Biochemist: The target is a bacterial HTH luxR-type domain-containing protein: MSQRMLMTIDDLDKTLIDFVIQEKTNTEMAEKTGYSVGYVKRRLAYLFRLFGVKSKVGLVREIYKFNSY

The starting antibody Fv, numbered sequentially along each chain, is: VH: QVQLQESGPGLVKPSETLSLTCTVSGYSISAAIFWGWIRQPPGKGLEWIGSINKTGVTEYNPSLKTRVTISVDTSKNQFSLKLSSVTAADTAVYYCARFLLRYLIKKGDITLGADIWGQGTMVTVSS VL: QSALTQPPSASGSPGQSVTISCTGTSSNIGRTNSVSWYQQHPGKAPKLMIYEVSKRPSGVPDRFSGSKSGNTASLTVSGLQAEDEADYYCSSLTDKLTIVFGGGTKLTVL

A model of the two together, with the target as the first chain:
Amino acid sequence: MSQRMLMTIDDLDKTLIDFVIQEKTNTEMAEKTGYSVGYVKRRLAYLFRLFGVKSKVGLVREIYKFNSY
Amino acid sequence: QVQLQESGPGLVKPSETLSLTCTVSGYSISAAIFWGWIRQPPGKGLEWIGSINKTGVTEYNPSLKTRVTISVDTSKNQFSLKLSSVTAADTAVYYCARFLLRYLIKKGDITLGADIWGQGTMVTVSS
Amino acid sequence: QSALTQPPSASGSPGQSVTISCTGTSSNIGRTNSVSWYQQHPGKAPKLMIYEVSKRPSGVPDRFSGSKSGNTASLTVSGLQAEDEADYYCSSLTDKLTIVFGGGTKLTVL
């Protein structure tokens, strides 16, 4: 069996990026999306791996790094 | 100056595994970057093979997916391609490339484009 | 078969403009903002000319421009020069995080 990652970036992931930029807490994100805090944390962890970062601060840094390009 | 250089055998026998390494100089693999492999059969167009970042997130061309493994060694600033069970159809120039991952804040979407390429290495599959 | 359709050739005289089309689907052109164009001279690696549909990397002259309408992306090369004679490939990121290329267009400067 392949050990490749088969995940895509979906509308929830894009919404979570927006909430991270707005400095929402994980609890606030869960409330606004209707998902559990645990699920929100797992999707954020995926986004961190995708952008090669370790934190919400790192994620915002990488997103803004190239938007002034 | 960021440079990418492909290395590996130029001749591979059918049914064996094609193995290439890309060495990155002047830039660290640890950035928010996907490192990719693209090939071009003689006289034909470009075909993306797959890509990987430093955390092991990979994507592969669905048509090659069962035969492809891409790996990264951050300590050596290298990434590699293995393509198993090769045939004559796998004869091509193989390029490694740097893909920059960007998030477009206004559009709420990502982009991925290859801004730096290696010079390419010819791999011939022949008995 | 290429996932993105380009004309196999295009031509123009020095000083003129040429537009190269790249047609796909909603999933690989219409709804994506990740459309790129590459220039390739014989025997050389491709060079990124356009990313994000219409943006130019540093060092690419502004006579190279990109656009998109519906499921068709376009590269326009204005003020054609002899060194613009090359193969041109479009590329996009699909909604499955895969990269696809067009079949390529050979641009001849007459």

Structural biologist: All structures and mutation effects here come from computational prediction, not measurement.

Biochemist: Heavy Gly113, in CDR-H3, makes no steady target contact. Does predicted binding survive Gly113 to Trp?

Structural biologist: Yes, and it improves, so this becomes the running best. Tryptophan rests against target Phe66, although heavy Asp109 loses its salt bridge to target Lys14. Replacing flexible glycine with a bulky residue may also steady the loop.

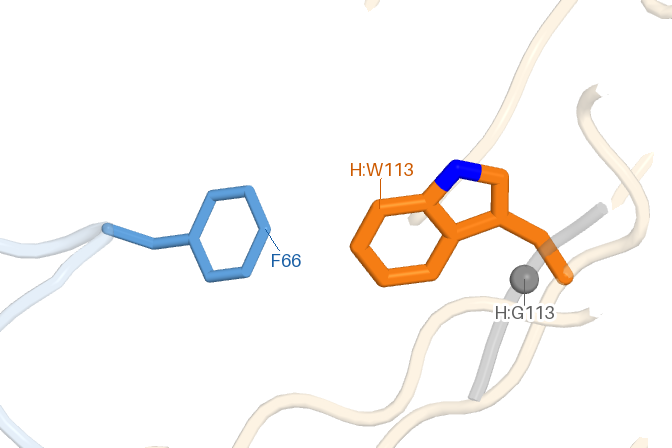
Heavy Gly113 to Trp beside target Phe66, with the old side chain gray, the new one orange and target residues blue. The close-ups each come from a single predicted structure, whose polar contacts are dashed; only those that persist from model to model count as bonds in the text.

Biochemist: Heavy Asn53, in CDR-H2, hydrogen-bonds to the target backbone at Arg49 and Leu50. Is the Asn53 to Trp mutant worse than the running best?

Structural biologist: Yes, it is predicted to bind far worse, and no reliable bound arrangement emerges. A large ring probably cannot fit where the small amide satisfies the backbone.

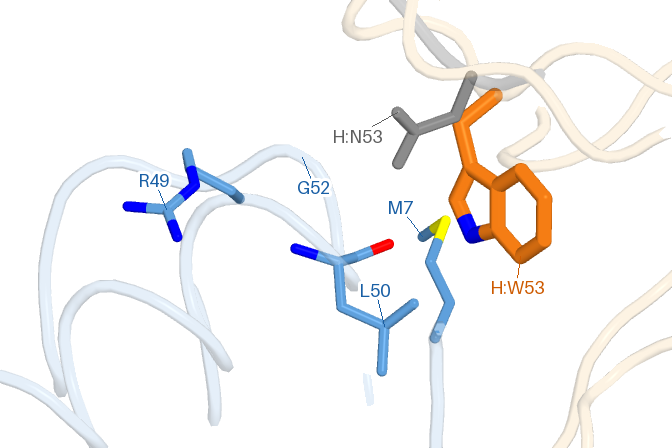
Heavy Asn53 to Trp, with target Met7, Arg49, Leu50 and Gly52.

Biochemist: In CDR-H3, heavy Leu100 grazes target Phe66, and heavy Leu101 lies against target Leu50 and Phe51. Suppose we have Leu100 to Asn and Leu101 to Phe. Is this a poorer binder?

Structural biologist: No, a better one by prediction, and both mutations carry forward. Asn100 packs against target Phe66, while Phe101 keeps the leucine's partners and adds target Met7. The ring plausibly fills this hydrophobic patch better, but neither mutation can take sole credit.

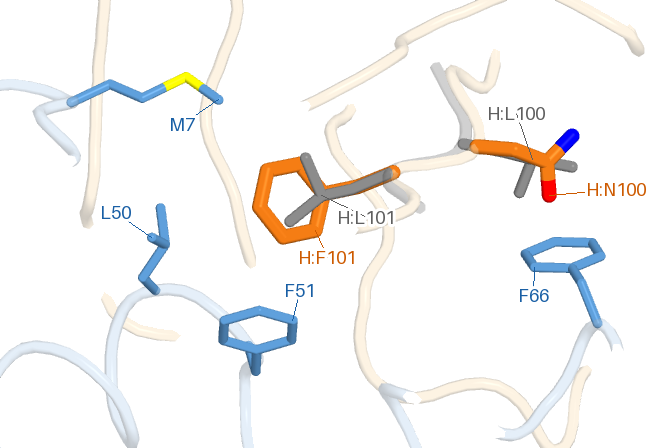
Heavy Leu100 to Asn and Leu101 to Phe, with target Met7, Leu50, Phe51 and Phe66.

Biochemist: Heavy Tyr103 touches target Ile9, Lys14, Ile17 and Phe51. Would you expect Tyr103 to Trp to destabilise the complex?

Structural biologist: Yes, likely severely. Tryptophan keeps those contacts and adds target Ile63, but CDR-H1 loses hydrogen bonds to target Glu62 and Lys65. Perhaps the differently shaped ring disturbs how the antibody sits.

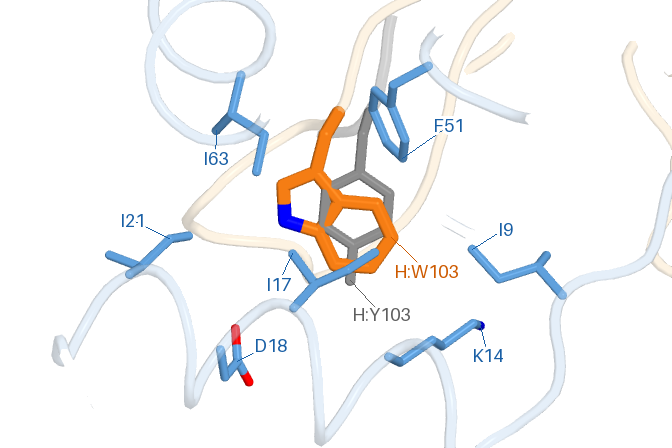
Heavy Tyr103 to Trp, with target Ile9, Lys14, Ile17, Phe51 and Ile63.

Biochemist: Heavy Lys54 and Thr55 pack against and hydrogen-bond to target Gly52 and Arg49, respectively. Does binding survive Lys54 to Ile with Thr55 to Asp?

Structural biologist: No, predicted binding weakens sharply. Ile54 makes no steady contact, and Asp55 keeps only its backbone hydrogen bond, forming no salt bridge with target Arg49. Losing hydrogen bonds to the target backbone may explain it, though either mutation could be responsible.

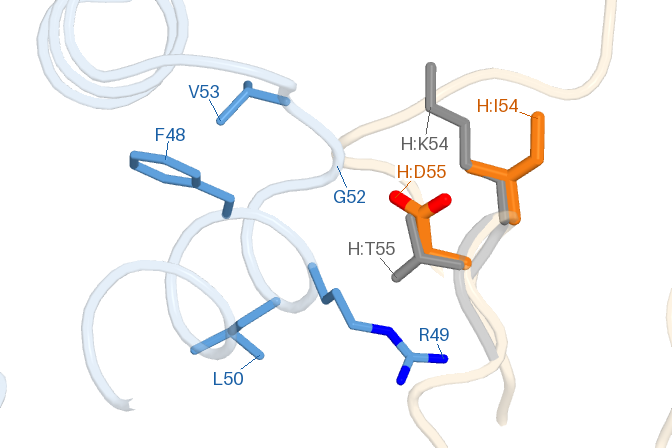
Heavy Lys54 to Ile and Thr55 to Asp, with target Arg49, Leu50 and Gly52.

Biochemist: Heavy Phe101 covers target Met7, Leu50 and Phe51. Is Phe101 to Val worse than the running best?

Structural biologist: Yes, far worse in the prediction. Valine only brushes target Phe51 and Phe66, and is probably too short to fill the hydrophobic patch.

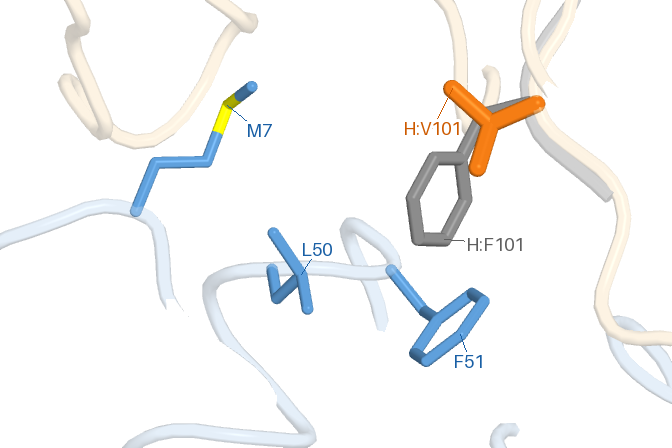
Heavy Phe101 to Val, with target Met7, Leu50 and Phe51.

Biochemist: Heavy Gly108, in CDR-H3, makes a backbone hydrogen bond to target Lys14. Would Gly108 to Arg give a poorer binder?

Structural biologist: No, a better one is predicted, and it becomes the running best. Arginine keeps that bond, packs along target Lys14 and forms a salt bridge with target Asp18. That charge pairing probably helps.

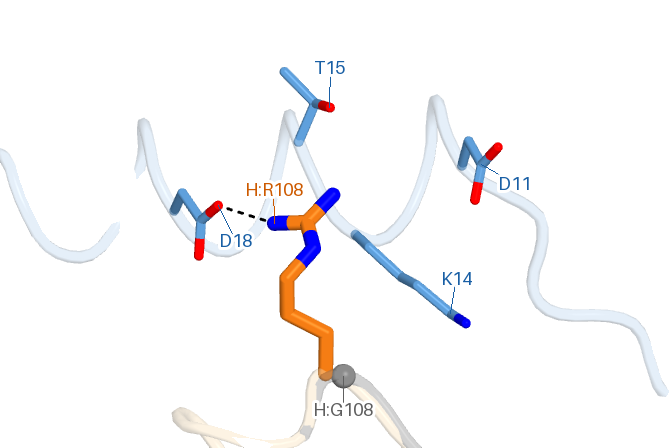
Heavy Gly108 to Arg, with target Asp11, Lys14, Thr15 and Asp18.

Biochemist: Heavy Trp113 leans on target Phe66. Would you expect Trp113 to Phe to destabilise the complex?

Structural biologist: No, stability likely stays about the same, and tryptophan is kept. Phenylalanine makes no steady target contact, so touching target Phe66 from here seems dispensable.

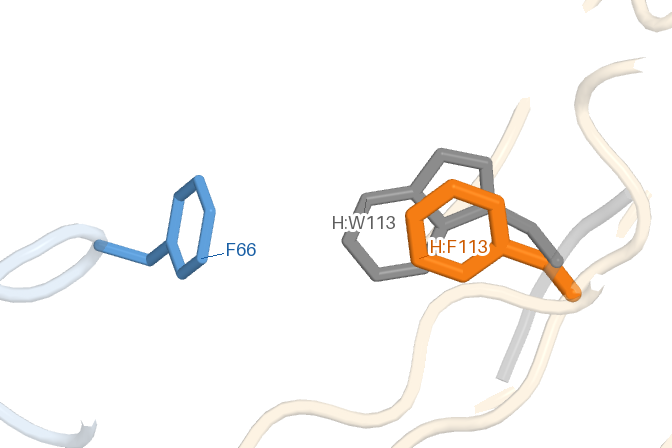
Heavy Trp113 to Phe, with target Phe66.

Biochemist: Heavy Val57, in CDR-H2, touches target Met5, Met7, Arg49 and Leu50, while heavy Asn100 now just skims target Phe66. Does binding survive Val57 to Tyr with Asn100 to Phe?

Structural biologist: No, it is predicted to weaken. Tyr57 trades target Met5 for Tyr46, Phe100 packs against target Phe66, and heavy Lys54 lets go of target Gly52. Added bulk may displace CDR-H2, but the two effects cannot be separated.

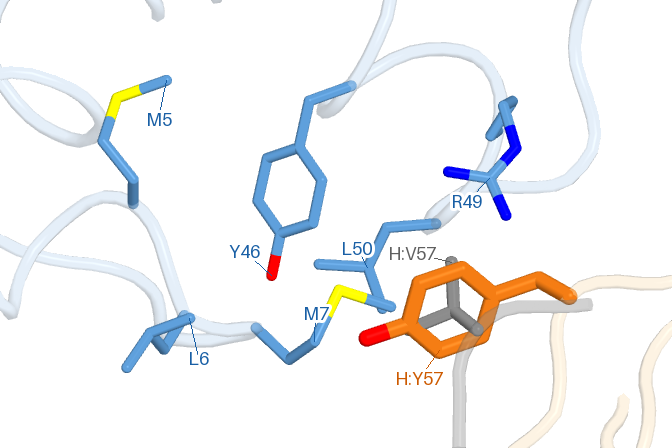
Heavy Val57 to Tyr, with target Met5, Met7, Tyr46, Arg49 and Leu50.

Biochemist: Heavy Ala32, in CDR-H1, hydrogen-bonds through its backbone to target Glu62. Light Leu97, in CDR-L3, touches target Met7 and Thr8. Is heavy Ala32 to Lys with light Leu97 to Ile worse than the running best?

Structural biologist: Yes, its computed binding is worse. Ile97 adds target Ile9, but Lys32 makes no steady contact despite its charge complementing target Glu62. The lost hydrogen bond may matter, though neither mutation is tested alone.

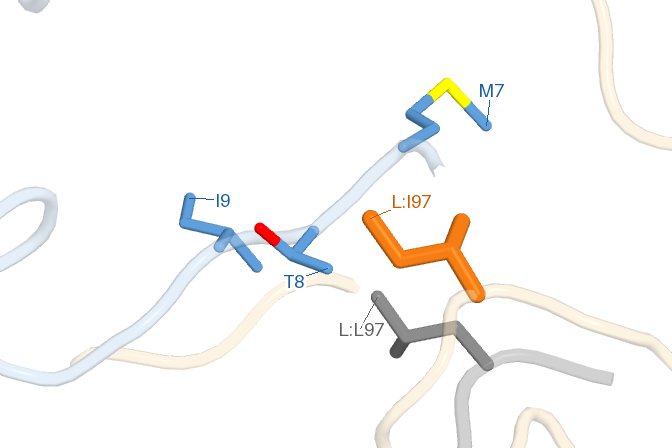
Light Leu97 to Ile, with target Met7, Thr8 and Ile9.

Biochemist: Suppose heavy Trp113, against target Phe66, changes to Met. Is that a poorer binder?

Structural biologist: No, it is predicted to be about as good, so tryptophan stays. Like phenylalanine, methionine has no steady target contact. The earlier gain over glycine may therefore reflect loop shape more than direct packing.

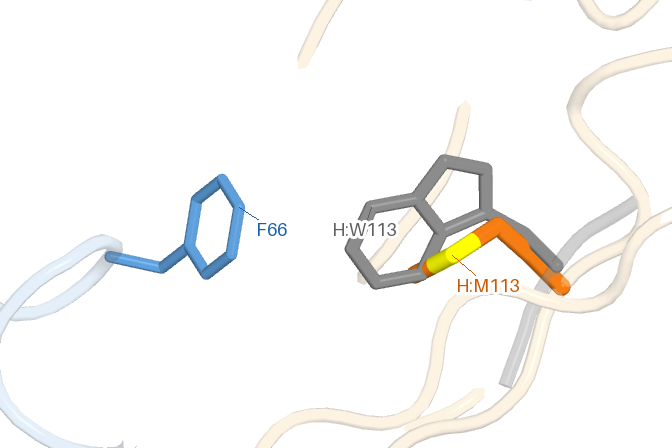
Heavy Trp113 to Met, with target Phe66.

Biochemist: Heavy Phe34, at CDR-H1, sits against target Met7 and Leu50. Would you expect Phe34 to Ser to destabilise the complex?

Structural biologist: Yes, likely a great deal. Serine loses both contacts, the binding orientation shifts, and hydrogen bonds to target Glu62 and Arg49 are lost. The ring probably supports the hydrophobic centre of the interface.

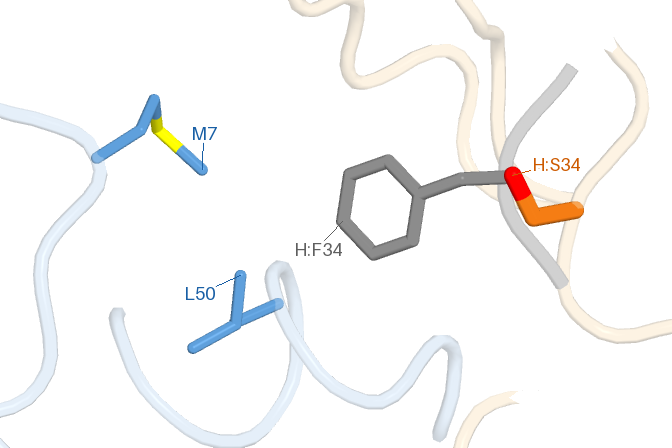
Heavy Phe34 to Ser, with target Met7 and Leu50.

Biochemist: Heavy Ile110, in CDR-H3, touches target Ile9. Does binding survive Ile110 to Phe intact?

Structural biologist: Yes, predicted binding is about unchanged, and isoleucine stays. The antibody repositions, with phenylalanine against target Lys14, Ile17 and Phe51, while heavy Phe34 and Val57 lose target Met7. Gains and losses apparently cancel.

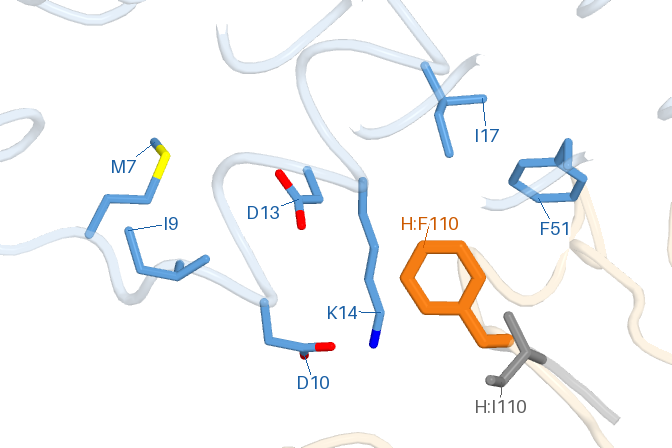
Heavy Ile110 to Phe, with target Met7, Ile9, Lys14, Ile17 and Phe51.

Biochemist: Heavy Arg108 contacts target Lys14 and pairs with target Asp18. Is Arg108 to Asp worse than the running best?

Structural biologist: Yes, it is predicted to be worse. Aspartate keeps the contacts with target Lys14 but puts a negative charge near target Asp18, probably replacing attraction with repulsion.

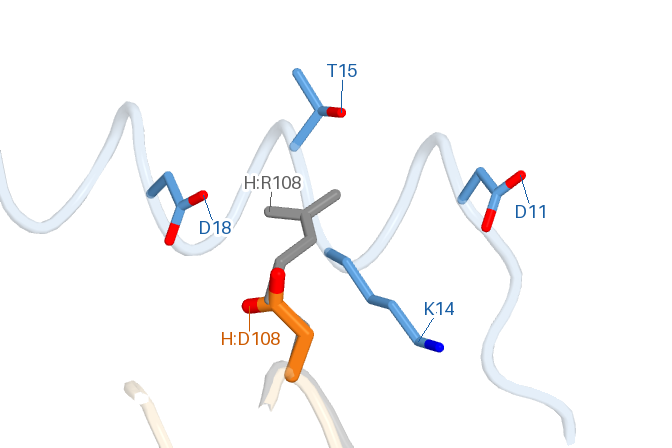
Heavy Arg108 to Asp, with target Asp11, Lys14, Thr15 and Asp18.

Biochemist: Heavy Tyr60, in CDR-H2, rests on target Arg4. Would Tyr60 to Leu make a poorer binder?

Structural biologist: No, about as good in the prediction, and tyrosine is retained. Leucine loses the contact, which suggests it contributes little.

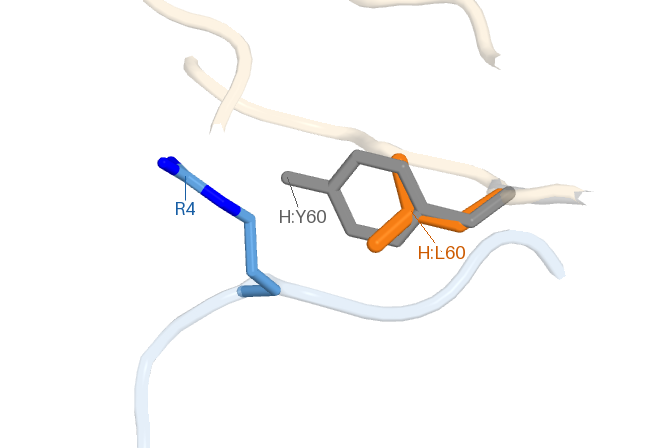
Heavy Tyr60 to Leu, with target Arg4.

Biochemist: Heavy Tyr103 now touches target Ile9, Lys14, Ile17, Phe51 and Ile63. Would you expect Tyr103 to His to destabilise the complex?

Structural biologist: Yes, likely by a wide margin. The smaller, more polar ring loses target Ile9 and Lys14. Since tryptophan also fares badly, this site seems to need tyrosine's particular size and shape.

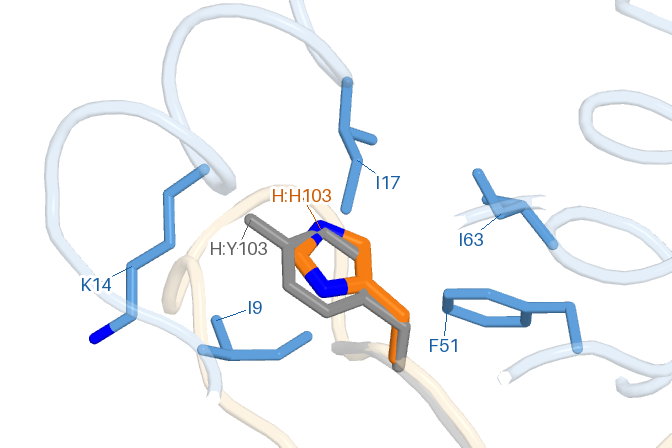
Heavy Tyr103 to His, with target Ile9, Lys14, Ile17, Phe51 and Ile63.

Biochemist: Heavy Arg102 packs against target Phe66, and heavy Arg108 engages target Lys14 and Asp18. Does binding survive Arg102 to Lys with Arg108 to Gly?

Structural biologist: No, predicted binding drops steeply. Lys102 still touches target Phe66, while Gly108 keeps only the backbone hydrogen bond. Losing the salt bridge probably accounts for part of the drop, but the lysine may contribute too.

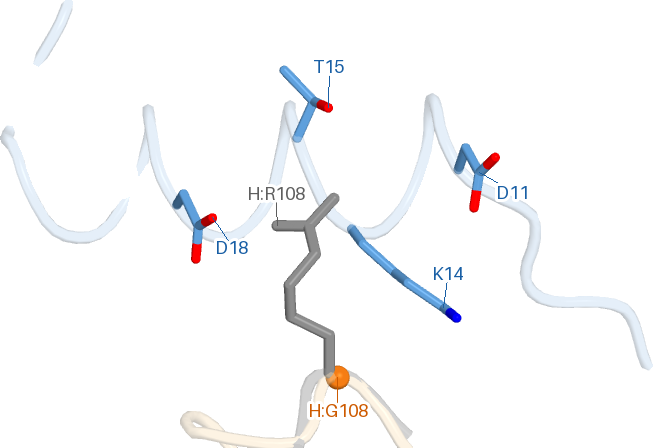
Heavy Arg108 to Gly, with target Asp11, Lys14, Thr15 and Asp18.

Biochemist: Which design is best overall?

Structural biologist: The one combining heavy Leu100 to Asn, Leu101 to Phe, Gly108 to Arg and Gly113 to Trp. It is predicted to bind far better than the start, with a confidently modelled interface: VH: QVQLQESGPGLVKPSETLSLTCTVSGYSISAAIFWGWIRQPPGKGLEWIGSINKTGVTEYNPSLKTRVTISVDTSKNQFSLKLSSVTAADTAVYYCARFNFRYLIKKRDITLWADIWGQGTMVTVSS VL: QSALTQPPSASGSPGQSVTISCTGTSSNIGRTNSVSWYQQHPGKAPKLMIYEVSKRPSGVPDRFSGSKSGNTASLTVSGLQAEDEADYYCSSLTDKLTIVFGGGTKLTVL

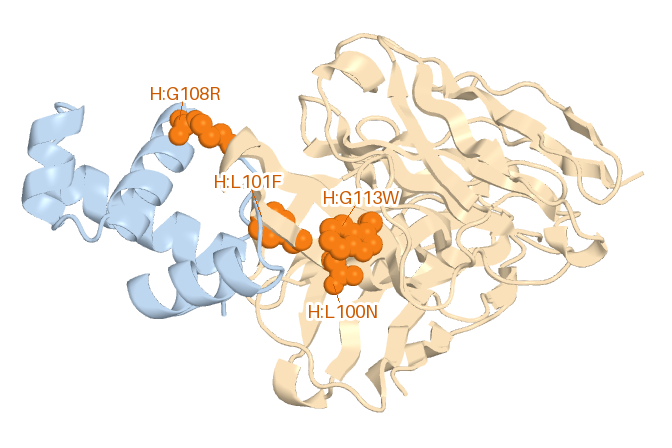
The final complex, target pale blue and binder pale orange, with side chains that differ from the start as orange spheres.

Biochemist: What does this target want from a binder?

Structural biologist: The predictions favor aromatic cover of its hydrophobic surface: heavy Phe34 and Phe101 over target Met7 and Leu50, and heavy Tyr103 among target Ile9, Ile17, Phe51 and Ile63. They favor small polar side chains, heavy Asn53 and probably Thr55, bonding to the target backbone at Arg49 and Leu50, and a positive residue at heavy 108 facing target Asp18.

There is more freedom at heavy 60 and 110, and at heavy 113, where tryptophan, phenylalanine and methionine all serve. The predictions argue against small side chains at heavy 34 or 101, resizing the ring at heavy 103, bulk at heavy 53, and negative charge beside target Asp18.